Biochemist: The target is a HAD hydrolase, family IA, variant 3, from Anaerococcus hydrogenalis.

Target sequence: MKLLFDCDGTILDSMHIWLEPIGKLLDAYNFKLTTEQKGQIEALTFIDTVRWLNKNVCPERSEEDIINYFSDTITDAYKNSLMPKVGAEKTLRKLKDEGYDMCICSSTDRVHLENALKRLDLFDLFDFIQTPDTIGYKKNQIEYWQDALDKYQIKAEEAVLFDDALYAIKTAKKLGIKIVGIKDFPHNKNEWEEIKKESDIILDNIKDLDMEKIKNL

Starting binder sequence: QPRKRPTPEMERIAKQAQRDYHAAYRRLEALDIALDADPGNERLRRAIAEVEAVMIRAFEIMREIYRYD

A model of the two together, with the target as the first chain:
């Protein structure tokens, strides 16, 4: 059994770093979110947020220009200040000590994850870090998840995904990967009922995991 | 409809909420350690829930100021 961990919203307490930069971008374009749009943005990954902002707020700026606007804030946070979710570090160390093989499956660029995980002394717990910029596939593509299975040389039912994002959960589930859905309110609140339906187990935090229950999936 | 920019006072409130968020994080770390030492302690579990609510409210204050007018 191999353990596939999402990083942002599952291991890292990272969602709050976006509030001020997004608000200031909206201010610059005098853009007011509708109630529906607030829910949409809260459910998006970083790259999907950039695409949403390009499409809906600042169509004259390329996705690259919008990424560069966020770049200093993002680089600084991962390198210098982001913290794990409370209890995540001790849980990951315990799983490693118990002999579980673990990897990172994320949508965040590899350099940011490396900076954060090395600073937090968590980098060596993971067999590999998988990201779209390193493998050429996104977490909403089957090929992303098949690549992780191929690296471990396992079948999908031998893998367990810990993730807070519905799009990733649905995609991994199509291959038969076992799902542990992670609550990350308010970020995934609008999708939470569907995440519960798509998950084999749900947790408020990975610190609450029970490997005896997970083994029996 | 035009977006309403945060006033200087609202910016100060958002920055205070950011500090409250980080203070709540530190308190949760301490309570998690204490709960590990005494897993059946319902007072500690209630304290954790209360601090988590503070952390969520601080996040919501920042979100209201930066994303909603």
């Amino acid at each position: 059994m191999k353990l596939l961990f999402d990083c942002d919203g599952t291991i890292l307490d990272s969602m709050h770093i976006w509030l001020e930069p997004i608000g200031k971008l909206l201010d610059a374009y005098n853009f007011k979110l509708t109630t529906e749009q607030k829910g949409q943005i809260e459910a998006l990954t970083f790259i999907d947020t950039v695409r949403w902002l390009n499409k809906n707020v600042c169509p004259e700026r390329s996705e690259e220009d919008i990424i560069n606007y966020f770049s200093d804030t993002i680089t600084d946070a991962y390198k210098n200040s982001l913290m794990p979710k409370v209890g995540a570090e001790k849980t990951l160390r315990k799983l490693k000590d118990e002999g579980y093989d673990m990897c990172i499956c994320s949508s965040t660029d590899r350099v940011h994850l490396e900076n954060a995980l090395k600073r937090l002394d968590l980098f060596d717990l993971f067999d590999f870090i998988q990201t779209p910029d390193t493998i050429g596939y996104k977490k909403n593509q089957i090929e992303y998840w098949q690549d992780a299975l191929d690296k471990y040389q396992i079948k999908a039912e031998e893998a367990v995904l810990f993730d807070d994002a519905l799009y990733a959960i649905k995609t991994a589930k199509k291959l038969g990967i076992k799902i542990v859905g992670i609550k990350d309110f308010p970020h995934n609140k609008n999708e939470w009922e569907e995440i519960k339906k798509e998950s084999d187990i749900i947790l408020d935090n990975i610190k609450d995991l029970d490997m005896e229950k997970i083994k029996n999936l | 409809q035009p977006r309403k920019r945060p006033t200087p006072e609202m910016e100060r409130i958002a920055k205070q909420a950011q500090r409250d968020y980080h203070a709540a994080y530190r308190r949760l770390e301490a309570l998690d350690i204490a709960l590990d030492a005494d897993p059946g302690n319902e007072r500690l579990r209630r304290a954790i829930a209360e601090v988590e609510a503070v952390m969520i409210r601080a996040f919501e204050i920042m979100r209201e100021i930066y994303r909603y007018d």

Structural biologist: All structures and binding effects here are computed predictions rather than measurements.

Biochemist: The first trial is R67G, at a binder loop residue resting on target L19. In the model, does it tighten or loosen the complex?

Structural biologist: It tightens the modelled complex and becomes the baseline. G67 only grazes target L33 and K38, and binder Y68 loses its packing against K38. The contacts don't explain the gain; perhaps glycine lets the loop settle more comfortably.

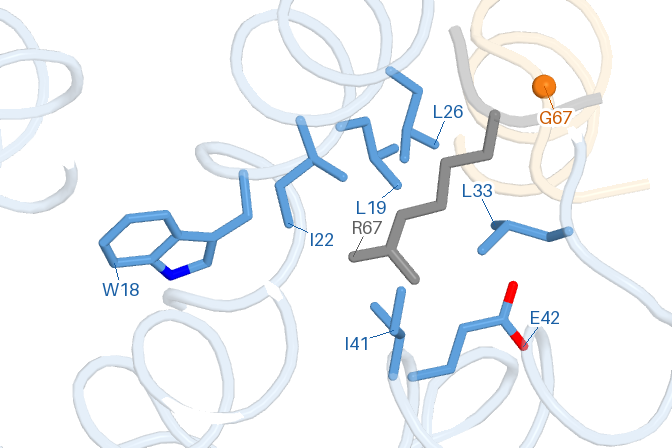
R67G, with the old side chain gray, the new residue orange and target residues, including L19 and L33, blue. These views use one predicted model apiece and draw its polar contacts as dashes; some don't hold up in repeat predictions, and the text doesn't count them.

Biochemist: Binder loop residue P6 just brushes target D27. Is P6I expected to keep, gain or lose binding?

Structural biologist: It is predicted to gain binding, and carries forward. I6 lies against target K24 and D27, and its backbone hydrogen-bonds to D27. Binder Y66 also reaches K24. Replacing proline frees a backbone NH, which may explain the benefit.

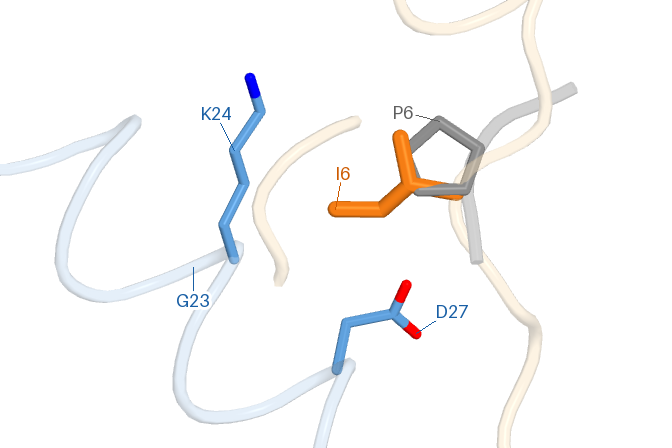
P6I beside target G23, K24 and D27.

Biochemist: In the binder's first helix, Y21 touches target D13 and H16 and hydrogen-bonds to D13. What happens to affinity with Y21F?

Structural biologist: Predicted affinity falls sharply, so tyrosine stays. Phenylalanine still meets H16 but loses D13, and binder I56 and Y66 lose target F185 and K24, respectively. The hydroxyl's bond to the carboxylate appears important.

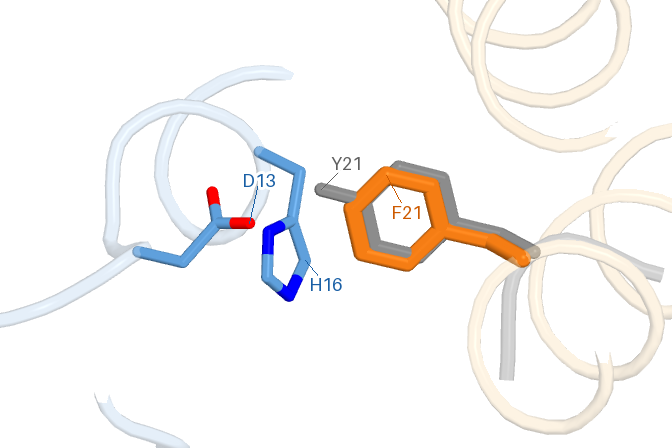
Y21F beside target D13 and H16.

Biochemist: One turn along, binder Y25 contacts target M83 and V86 and hydrogen-bonds to the P84 backbone. What is the expected outcome of Y25F?

Structural biologist: Greatly diminished binding is expected, so the baseline stands. The ring touches the target from M83 through V86, but the hydrogen bond is gone, as are binder contacts with target F185 and M15. Packing apparently cannot replace that polar anchor.

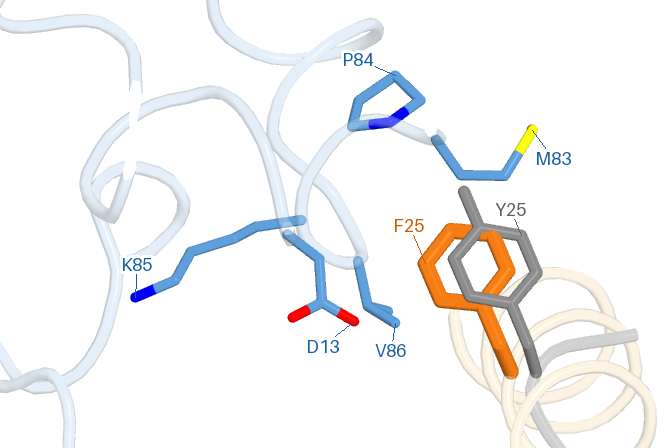
Y25F beside target M83, P84, K85 and V86.

Biochemist: In the binder's end loop, G67 grazes target K38, while Y68 touches target L19 and I22 and bonds to K38 through its own backbone. How does G67D with Y68F rank against the baseline?

Structural biologist: They look equivalent in the prediction, so neither replacement is kept. D67 forms salt bridges with target K32 and K38 and bonds to the L33 backbone, while F68 touches L19, I22 and L33. Lost contacts with target F185 and K24 may offset these additions.

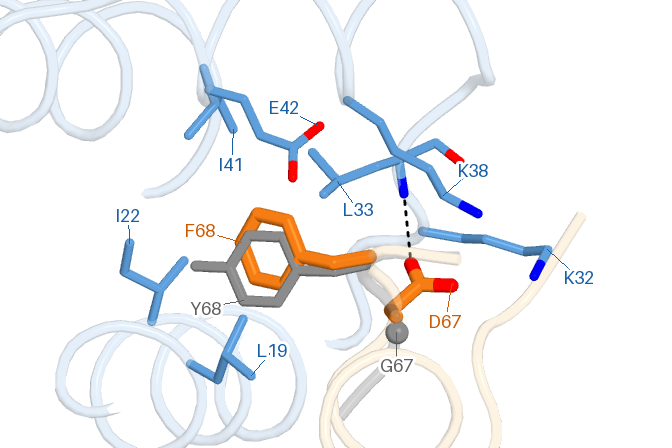
G67D and Y68F near target L19, I22, K32, L33 and K38.

Biochemist: Binder D36, in the first helix, forms a salt bridge with target K90, and the backbone of the binder's terminal D69 bonds to target K38. Does D36S with D69P improve binding?

Structural biologist: No, predicted binding is on a par, and the baseline stays. S36 hydrogen-bonds to K90, and P69 rests against target L33, T34, T35 and K38. Both replacements could be neutral, or their effects could cancel.

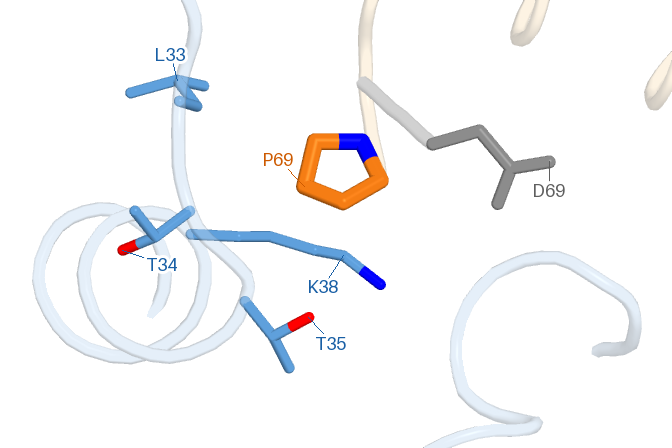
D69P beside target L33, T34, T35 and K38.

Biochemist: Y66, in the binder's second helix, lies across target L19, E20 and K24. Does Y66K tighten or loosen the complex?

Structural biologist: It loosens the modelled complex and is dropped. Lysine forms a salt bridge with E20 but gives up L19 and K24, and binder I6 loses target D27. A broad ring seems to suit this surface better than an added charge pair.

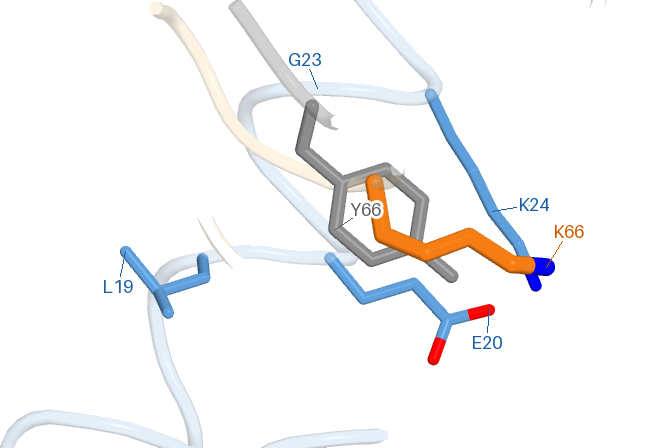
Y66K beside target L19, E20, G23 and K24.

Biochemist: In the same helix, R63 contacts target L19 and P186 and hydrogen-bonds to the P186 backbone. Should R63F keep, gain or lose binding?

Structural biologist: It is expected to lose binding, so arginine remains. Phenylalanine retains only L19. It cannot donate a hydrogen bond to the P186 carbonyl, which probably contributes to the loss.

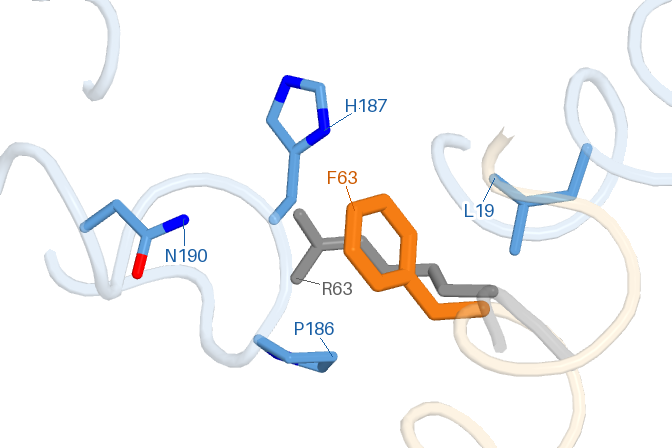
R63F near target L19, P186 and H187.

Biochemist: Binder D32, in the first helix, touches target V86 and forms salt bridges with target K90 and K207. What happens to affinity with D32G?

Structural biologist: Computed affinity falls, and aspartate stays. Glycine makes no lasting target contact. The likely cost is removing a negative partner for both lysines, though glycine may also destabilize the helix.

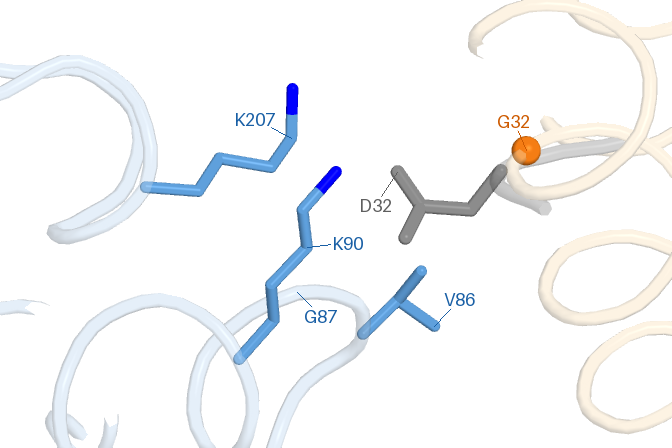
D32G near target V86, K90 and K207.

Biochemist: F59, in the binder's second helix, nestles among target M15, H16, L19 and P186. What outcome is expected for F59S?

Structural biologist: Diminished binding is predicted, so it is set aside. Serine hydrogen-bonds to target D13, but the binder shifts position, and its Y21 and Y25 lose their hydrogen bonds. The large nonpolar ring probably helps seat the whole interface.

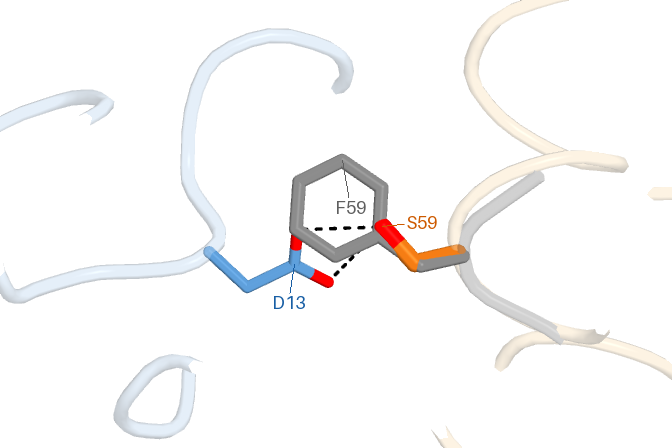
F59S near target D13, with the old binder laid onto the new pose.

Biochemist: Binder M55, also in the second helix, scarcely reaches target D13. Which binds more strongly, M55K or the baseline?

Structural biologist: The variant is predicted to be stronger and becomes the baseline. K55 forms a salt bridge with D13, the likeliest reason. Elsewhere, binder Y21 gains a hydrogen bond to target H16, Y25 meets D13, and Y68 bonds to the backbone of target W18.

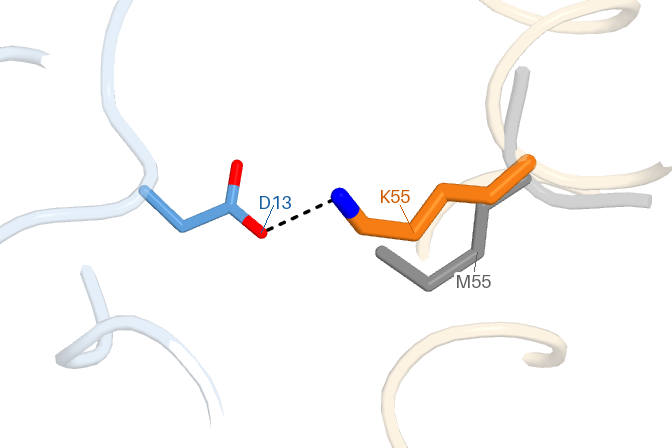
M55K beside target D13.

Biochemist: Binder Y21 now touches and hydrogen-bonds to both target D13 and H16. Does Y21N improve on the baseline?

Structural biologist: No, predicted binding declines, and tyrosine is retained. Asparagine holds no steady contact with the target. Although polar, it is probably too short; together with Y21F, this suggests the site needs a hydrogen-bonding group at tyrosine's reach.

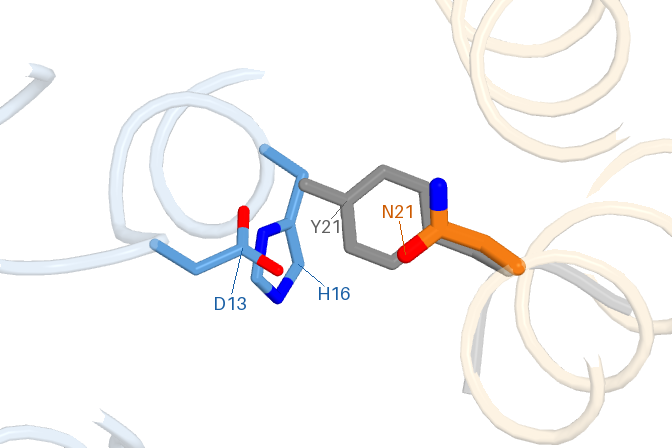
Y21N near target D13 and H16.

Biochemist: Binder Y25 now sits against target D13, M83 and V86, still bonded to the P84 backbone. Does Y25M tighten or loosen the complex?

Structural biologist: The modelled complex loosens, so the baseline holds. Methionine keeps D13 and M83 but loses V86 and the P84 bond, while new hydrogen bonds form elsewhere, to target H16 and G87. As with phenylalanine, the missing hydroxyl is a plausible cause.

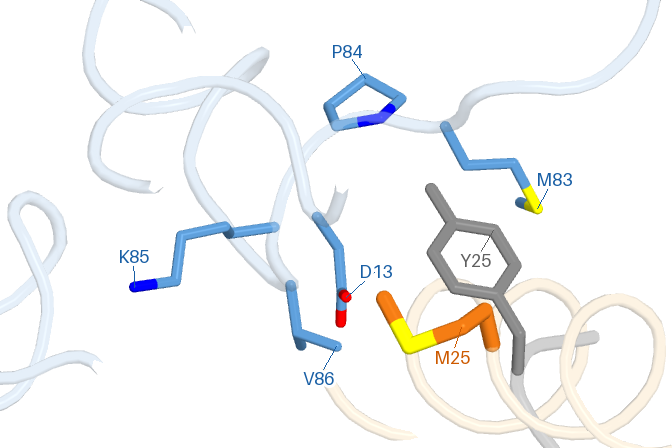
Y25M near target D13, M83, P84 and V86.

Biochemist: Binder K55 pairs with target D13. Is K55N likely to keep, gain or lose binding?

Structural biologist: The prediction is a loss, so lysine stays. Asparagine finds no stable partner, and binder Y21 loses its hydrogen bond to target H16. Both methionine and asparagine trail lysine, suggesting that positive charge matters here.

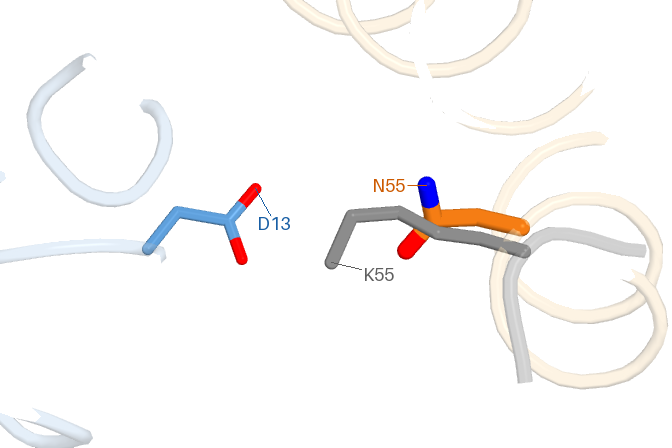
K55N near target D13.

Biochemist: Binder Q18, in the first helix, grazes target E20. Binder loop residue Y68 contacts target L19 and I22 and bonds to the W18 backbone. What happens to affinity with Q18L and Y68L together?

Structural biologist: Predicted affinity rises, and both carry forward. L18 only brushes target H16, L68 keeps L19 and I22 without the hydrogen bond, and binder I6 loses target K24. These contacts don't explain the gain, and this trial cannot credit either replacement alone.

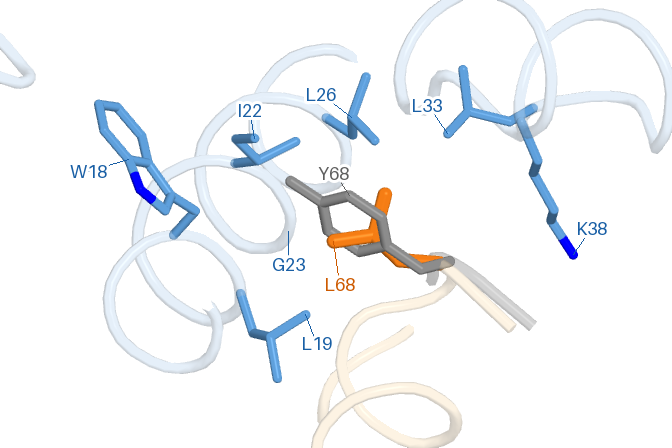
Y68L near target W18, L19 and I22.

Biochemist: Which design ranks best overall?

Structural biologist: The one combining P6I, Q18L, M55K, R67G and Y68L. It is predicted to bind far better than the start, with a confidently modelled interface.

Final sequence: QPRKRITPEMERIAKQALRDYHAAYRRLEALDIALDADPGNERLRRAIAEVEAVKIRAFEIMREIYGLD

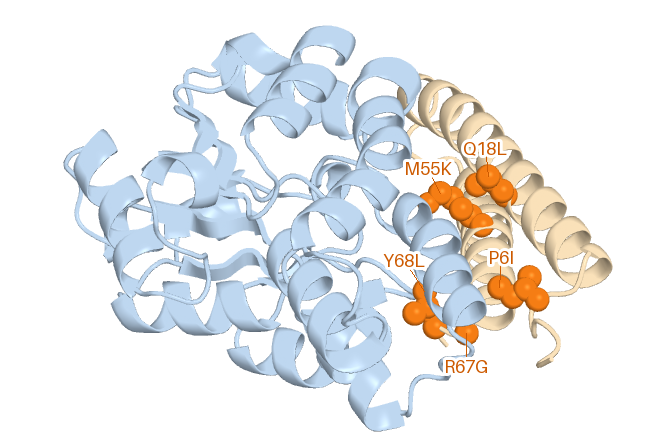
The final complex, with the target pale blue, the binder pale orange and side chains that differ from the start as orange spheres.

Biochemist: What does this target want from a binder?

Structural biologist: On the binder's first helix, the predictions favor tyrosines at 21 and 25, whose hydroxyls reach target D13 and the P84 backbone, respectively, and an acidic residue at 32 facing target K90 and K207. On the second, they favor a positive charge at 55 for target D13, aromatic rings at 59 and 66 around target L19, and arginine at 63 for the target's P186 backbone. In the loops, they favor isoleucine at 6, with its backbone bond to target D27, and glycine at 67. Leucines at 18 and 68 are supported only as a pair.

The predictions argue against removing either anchoring hydroxyl, giving up those rings, or stripping the charges at 32, 55 and 63. Extra salt bridges are no guarantee: lysine improves predicted binding at 55, where it replaces a nearly idle residue, but weakens it at 66, where it displaces a well-seated ring.